# Antibody Fv variants against a Rhodospirillales response regulatory domain

The target is a response regulatory domain-containing protein from Rhodospirillales. Its site centres on a helix bearing both polar and hydrophobic side chains, and extends to a neighbouring strand and a proline-containing segment near the C-terminus.

Target sequence: MVIDDERTVLQALNLLLEMWGYRVVTAESEGEAVDRLSIAGETPHAILADYRLREGRTGVQAIDRIRAESGAEVPGVIITGDTSTEGLRDARARGLTVLQKPVLPPHLQAVLTKVLREQPAGTA

Starting Fv: VH: QITLKESGPTLVKPTQTLTLTCTFSGFDPDAGVVLDSWIRQPPGKALEWLAMIDALGATRNNPSLKSRLTVTKDTSKNQVVLTMTNMDPVDTATYYCARLDLLTLDSYWGQGTLVTVSS VL: DIQMTQSPSSLSTSVGDRVTITCRASQGIDYDLAWYQQKPGKAPKLLIYEADNLASGVASRFSGSGSGTDFTFTISSLQPEDVATYFCQQLWRIPFTFGQGTKLEIK

Structure prediction before any mutation:
């Protein structure tokens, strides 16, 4: 699952992850993410989310909700340009991996490989 | 800014292997977030996507042609190479290379090269 | 494979007319659709990306709309230089398939 409020970023990430053979579900918000996962009837093997979403929402909140809705401790990766200690601490307290902007393809691939190693083969 | 040019043979006999080279010029080599593609268009027919290669050399091929296609990249020469085995007259087409910039979603196309497969 | 069905296959209209071309995907592709213009003997040129975003340097008379499975390409006022074939392409799932094209001519 990929969550980012910017459509151009979502398309770029979808193309790159499709290139790498992942099965991808995208969403622009926490609410859309929950809706699309509910329709699919699937629990994602990992979540990739931008830390800052629209209207003061965060990617951490979105991951928390997906975990609560699925009843599973889904692995998560937070993407941030924010260097604030609070945001980083919040993510780490939940066992989330933090990836700082700019996100380079080799770093993203390495992080996804590591996160998914704890799961059967799956999607981001 | 980016100029792409396809080069290779224009006439190939059936069963032969086609090798086409796409040469990039006029671009920033530090722009490492791109996807490069090969596309073909048979005369009077629709475009068909063939294959894609990323900046790191990972590749994906059209499943209908997967075993016939190999794509490689030579970053030192700014080149992407398509190899297509066992050519048949139905493979006669104009072959294009294209670059998609993942940061802007702009795409840039070469002029194309007509490859005729005939005895 | 996701099939892209384009309609009409050809169209002949007058300068100044509004032109509408549609593209239908066999399954949902969100907004991941591009529109191209191809003139005879030339490579395709990107006009619209992400269903409704105008590419850099493209005239404002071109526009796109739609999401999911049904997409529309519009030329608000046809100009003589717009004589070409127009294609859609989905960029959602490999293979990234194209529509069959719409040949646009002036009466």
């Amino acid at each position: 699952m990929v969550i980012d409020d910017e459509r151009t970023v979502l398309q770029a990430l979808n193309l790159l992850l499709e290139m790498w053979g992942y099965r991808v579900v995208t969403a622009e918000s926490e609410g859309e993410a929950v809706d699309r996962l509910s329709i699919a009837g699937e629990t994602p093997h990992a979540i990739l989310a931008d830390y800052r979403l629209r209207e003061g929402r965060t990617g951490v909140q979105a991951i928390d909700r997906i975990r609560a809705e699925s009843g599973a401790e889904v692995p998560g990766v937070i993407i941030t340009g924010d260097t604030s200690t609070e945001g980083l601490r919040d993510a780490r307290a939940r066992g989330l991996t933090v990836l700082q902007k700019p996100v380079l393809p080799p770093h993203l691939q390495a992080v996804l490989t590591k996160v998914l190693r704890e799961q059967p083969a799956g999607t981001a | 800014q980016i100029t792409l040019k396809e080069s290779g043979p224009t006439l190939v006999k059936p069963t032969q292997t086609l090798t086409l080279t796409c040469t990039f010029s006029g671009f920033d080599p530090d722009a490492g977030v791109v996807l490069d593609s090969w596309i073909r268009q048979p005369p009077g027919k629709a475009l068909e996507w063939l294959a894609m290669i990323d900046a790191l050399g990972a590749t994906r091929n059209n499943p209908s042609l997967k075993s016939r296609l190999t794509v490689t990249k030579d970053t030192s020469k700014n080149q992407v190479v398509l190899t297509m085995t066992n050519m048949d007259p139905v493979d006669t087409a104009t072959y294009y290379c294209a670059r998609l910039d993942l940061l802007t979603l702009d795409s840039y196309w070469g002029q194309g090269t007509l490859v005729t497969v005939s005895s | 494979d996701i099939q892209m069905t384009q309609s009409p296959s050809s169209l002949s209209t007058s300068v100044g007319d509004r032109v509408t071309i549609t593209c239908r995907a066999s399954q949902g592709i969100d907004y991941d659709l591009a529109w191209y213009q191809q003139k005879p003997g030339k490579a395709p040129k990107l006009l619209i990306y992400e269903a409704d975003n105008l590419a850099s340097g493209v005239a404002s008379r071109f526009s796109g709309s739609g999401s999911g499975t049904d997409f529309t390409f519009t030329i608000s006022s046809l100009q003589p230089e717009d004589v070409a074939t127009y294609f859609c392409q989905q960029l959602w799932r490999i293979p990234f398939t194209f529509g069959q094209g719409t040949k646009l001519e002036i009466k």

All structures and binding outcomes here are computed predictions, and none comes from an experiment. Numbering is sequential along each chain, and antibody residues are labelled heavy or light. Each candidate is compared with the parent sequence, the best design up to that point.

## 1. Light I94R

Light I94, in CDR-L3, rests against target E18 and hydrogen bonds to it through its own backbone. With arginine, predicted binding is about the same, and the parent sequence stays.

The arginine adds a salt bridge to target E18 and a hydrogen bond to that residue's backbone. The cost of desolvating and ordering a long, charged side chain may cancel these gains.

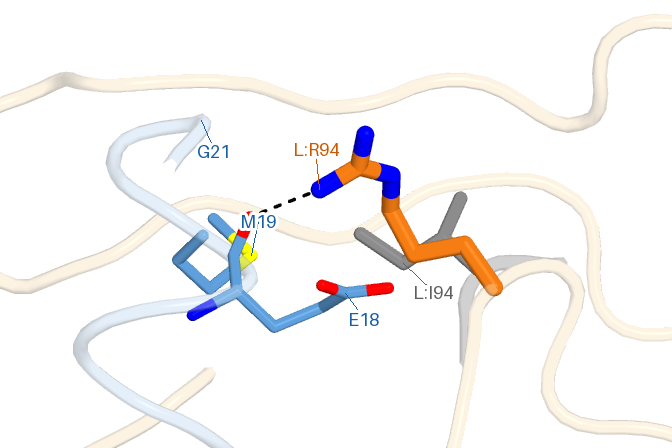
Light I94R is shown with target E18, M19 and G21, with the old side chain in gray, the new one in orange and target residues in blue. Dashes in these pictures mark polar contacts in a single prediction; the discussion ignores those that don't recur across predictions.

## 2. Light R93M

Light R93, in CDR-L3, forms a salt bridge with target E18 and hydrogen bonds to target N14 and the backbone of V24. The methionine candidate is expected to be a far weaker binder and is dropped.

Its placement on the target is too uncertain to describe contacts. Methionine lacks arginine's charge and side-chain hydrogen bond donors, so the mutation probably removes a polar anchor.

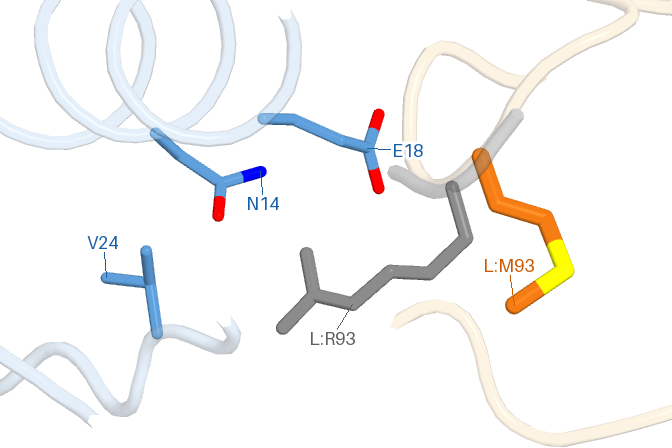
Light R93M is shown with target N14, E18 and V24.

## 3. Heavy G32Q

Heavy G32, in CDR-H1, makes no consistent contact with the target. The modelled interface improves with glutamine, and the mutation enters the parent sequence.

The new side chain only grazes target L104 and P105, which hardly explains the gain. Replacing a flexible glycine may steady the loop.

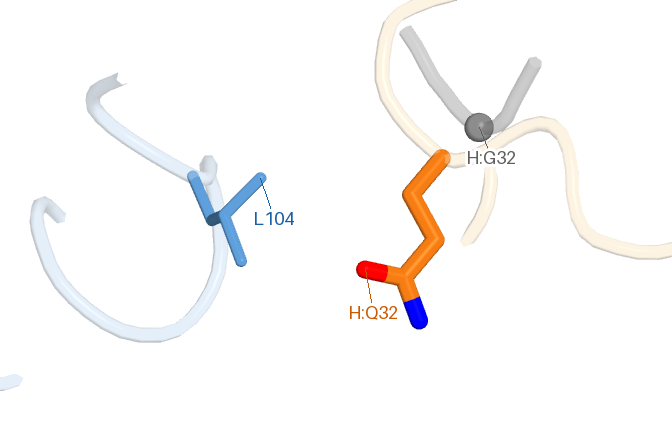
Heavy G32Q appears beside target L104.

## 4. Heavy V33W

Heavy V33, next along CDR-H1, only just reaches target P105. The tryptophan candidate is expected to be a stronger binder and becomes the parent sequence.

The tryptophan lies against target L13, L16 and P105 and hydrogen bonds to the backbone of target V103. Nearby, heavy Q32 settles onto target P105 and P106, and heavy L56 meets target W20. The large ring probably fills a hydrophobic space that valine leaves open.

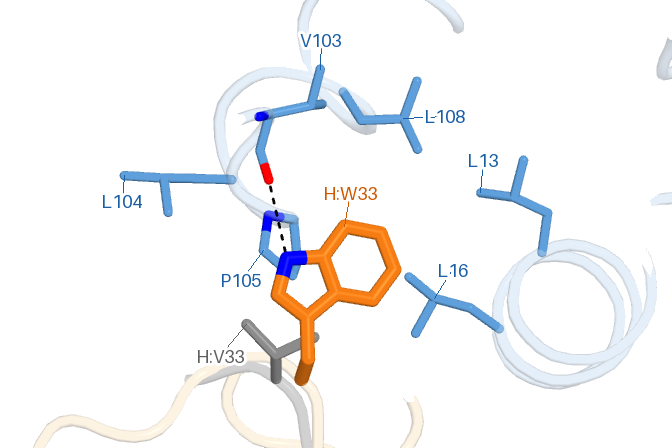
Heavy V33W is shown among target L13, L16, V103, L104, P105 and L108.

## 5. Light W92Y

In CDR-L3, light W92 leans on target N14 and also hydrogen bonds to it through the loop backbone. Tyrosine leaves expected binding essentially unchanged and is not adopted.

The backbone bond survives, the packing against target N14 is lost, and heavy L35 gains contact with target L15. The tryptophan's packing therefore seems dispensable.

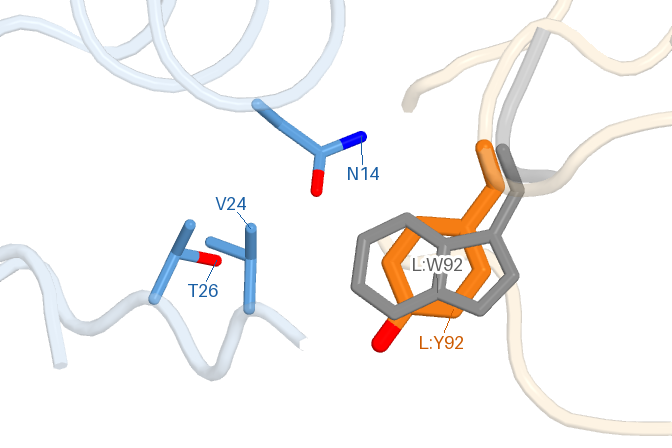
Light W92Y is shown with target N14, V24 and T26.

## 6. Heavy Q32V + heavy R60M

Heavy Q32 sits against target P105 and P106. Heavy R60, in CDR-H2, contacts target M19 and hydrogen bonds to the backbone of target E18. With both replaced, the modelled interface deteriorates, so the parent sequence is retained.

The valine touches only target P105, while the methionine keeps contact with target M19 but loses the hydrogen bond. Surrounding contacts shift, and heavy L56 no longer rests on target W20. Either mutation, or both, could be responsible.

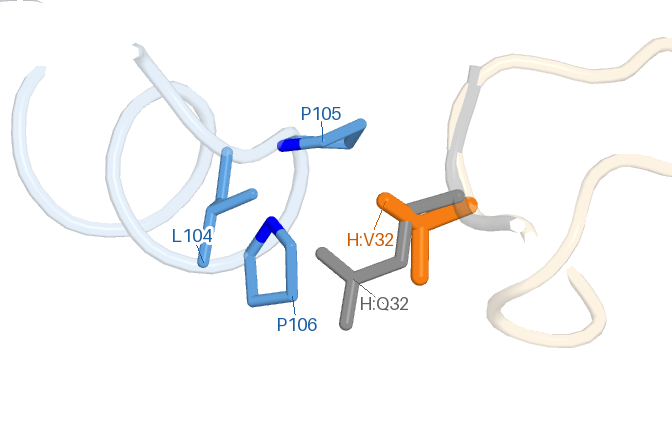
Heavy Q32V appears with target L104, P105 and P106.

## 7. Heavy L102Y

Heavy L102, in CDR-H3, nestles against target A12, L15 and L16 on the central helix. Tyrosine here is expected to make a much weaker binder, and leucine stays.

The ring touches the same three residues, so the contacts alone do not account for the loss. One plausible reading is that this hydrophobic patch poorly accommodates a larger, rigid side chain with a polar tip.

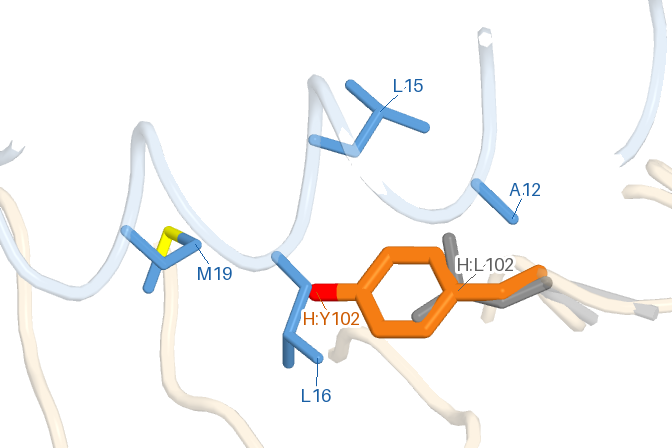
Heavy L102Y is shown with target A12, L15, L16 and M19.

## 8. Light Y31E

Light Y31, in CDR-L1, lies along target R7. Glutamate makes little difference to predicted binding, and the parent sequence stands.

The contact with target R7 disappears, and the carboxylate sits near the similarly charged target E28. That both changes are tolerated suggests a peripheral position where water screens the repulsion.

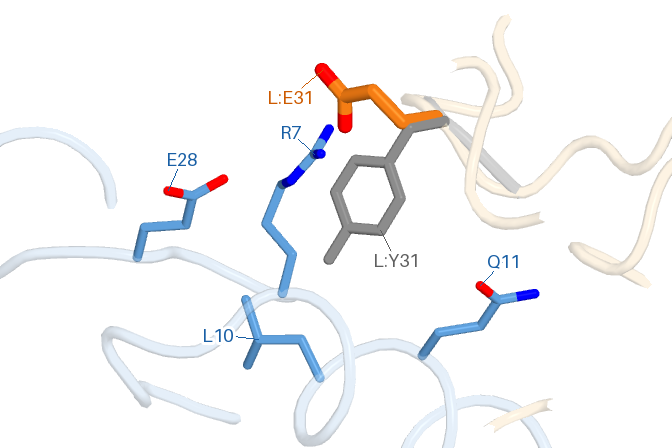
Light Y31E appears with target R7, L10, Q11 and E28.

## 9. Light D32N + light L91V

Light D32, in CDR-L1, contacts target Q11, while light L91, in CDR-L3, brushes target Q11, N14 and L15. The modelled interface is about as good with the pair as without it, and neither mutation is kept.

Both new residues reproduce the old contacts. Neither the aspartate's charge nor the leucine's extra length appears important, although opposing effects could be cancelling.

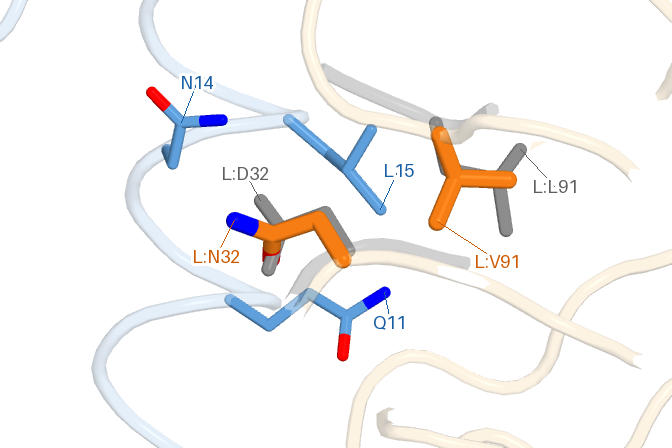
Light D32N + light L91V is shown with target Q11, N14 and L15.

## 10. Light L91N + light W92K

Light L91 makes glancing contact with target Q11, N14 and L15, and light W92 meets target N14 through packing and a backbone hydrogen bond. This candidate is expected to be a stronger binder, and both mutations pass into the parent sequence.

The asparagine hydrogen bonds to target Q11. The lysine keeps the backbone bond and adds a hydrogen bond to target T26, despite approaching the positive target R36. Several contacts with target L15 and M19 also form elsewhere, while heavy L102 loses target L16. Polar side chains may suit this polar edge of the site, but neither mutation can be credited alone.

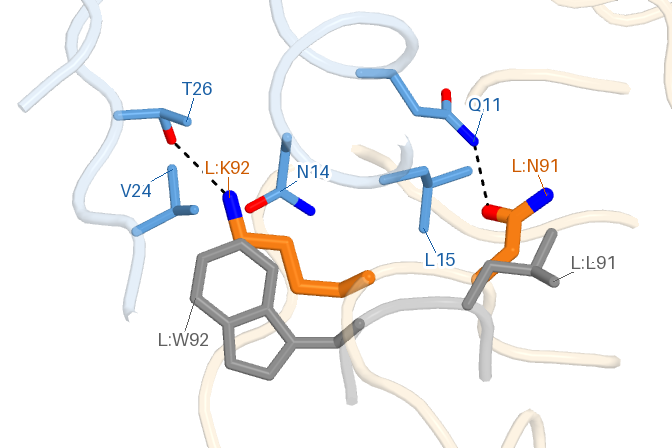
Light L91N + light W92K is shown with target Q11, N14, L15, V24 and T26.

## 11. Light E50Q + light N91H

Light E50, in CDR-L2, rests against target R7 and T8 and hydrogen bonds to the latter's side chain and backbone. Light N91 hydrogen bonds to target Q11. Predicted binding holds roughly level after the two mutations, and the parent sequence is unchanged.

The glutamine gives up target T8 for hydrogen bonds to target R7 and Q11, while the histidine only skims target Q11, N14 and L15. The new bonds may compensate for those lost.

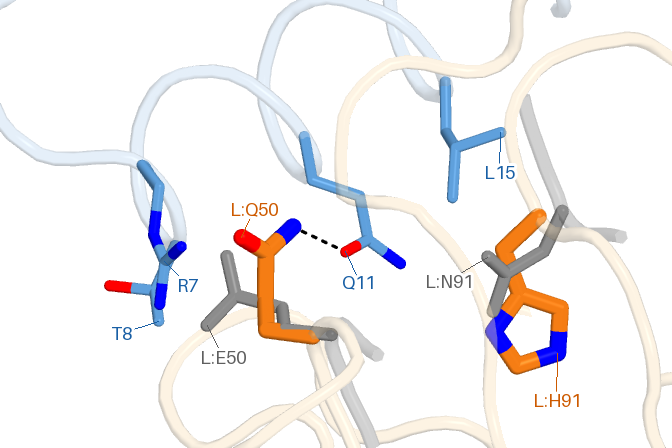
Light E50Q + light N91H appears with target R7, T8, Q11 and L15.

## 12. Light F96L

Light F96, in CDR-L3, presses against target L15. The leucine candidate is expected to bind about as well and is not carried forward.

The smaller side chain scarcely reaches target L15, and light N91 loses its hydrogen bond to target Q11. Neither interaction seems essential.

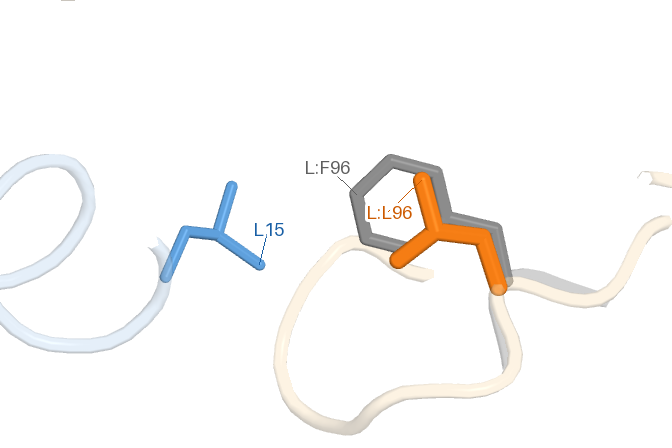
Light F96L is shown beside target L15.

## 13. Heavy L56S

Heavy L56, in CDR-H2, spans target W20, P105 and P106. With serine, the modelled interface deteriorates, and the parent sequence keeps its leucine.

Serine loses all three contacts and only brushes target Q109. It is probably too small and polar to cover these rings, and new packing by nearby heavy-chain residues apparently does not make up the difference.

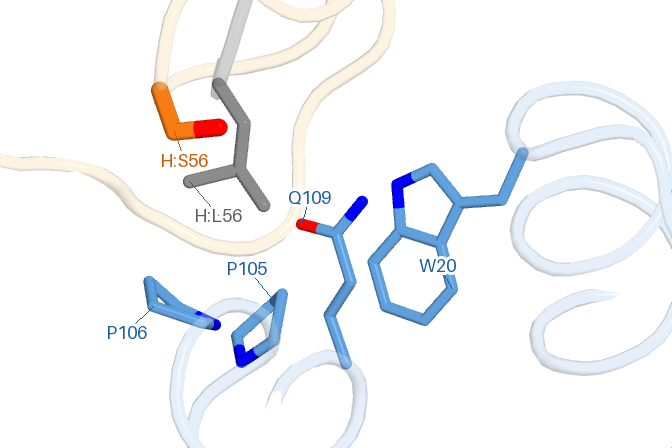
Heavy L56S is shown with target W20, P105, P106 and Q109.

## 14. Light N91D

Light N91 forms a hydrogen bond with target Q11. Aspartate brings no appreciable change in expected binding, so asparagine remains.

The similarly shaped aspartate also bonds to target Q11, and its negative charge appears to be tolerated without adding anything.

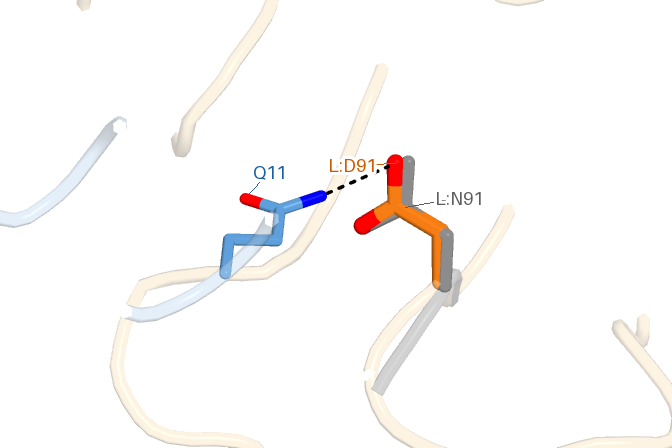
Light N91D appears beside target Q11.

## The best design and what the predictions favor

The best design in the series is candidate 10, carrying heavy G32Q + heavy V33W + light L91N + light W92K. It is expected to be a far stronger binder than the starting Fv, and its interface is modelled with confidence.

Final Fv: VH: QITLKESGPTLVKPTQTLTLTCTFSGFDPDAQWVLDSWIRQPPGKALEWLAMIDALGATRNNPSLKSRLTVTKDTSKNQVVLTMTNMDPVDTATYYCARLDLLTLDSYWGQGTLVTVSS VL: DIQMTQSPSSLSTSVGDRVTITCRASQGIDYDLAWYQQKPGKAPKLLIYEADNLASGVASRFSGSGSGTDFTFTISSLQPEDVATYFCQQNKRIPFTFGQGTKLEIK

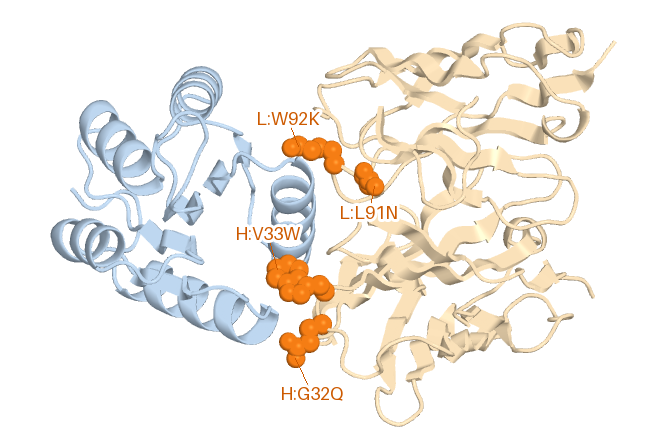
The whole final complex is shown with the target in pale blue, the Fv in pale orange and the side chains that differ from the start as orange spheres.

On the heavy chain, the predictions favor hydrophobic side chains sized to their patch: tryptophan at heavy 33 against target L13, L16, V103 and P105, leucine at heavy 56 across target W20, P105 and P106, and leucine at heavy 102 on target A12 and L15. Glutamine is preferred to glycine at heavy 32, and keeping it together with heavy R60 is preferred to the valine and methionine pair.

On the light chain, they favor polar contacts, above all arginine at light 93 facing target N14, E18 and V24. Asparagine or aspartate at light 91 with lysine at light 92 is favored as a combination. Light 31, 32, 50, 94 and 96 tolerate the replacements tried, and an added salt bridge at light 94 brings no predicted advantage. The changes the predictions most clearly disfavor are a nonpolar substitute for the arginine at light 93, a bulky tyrosine at heavy 102 and a small polar residue at heavy 56.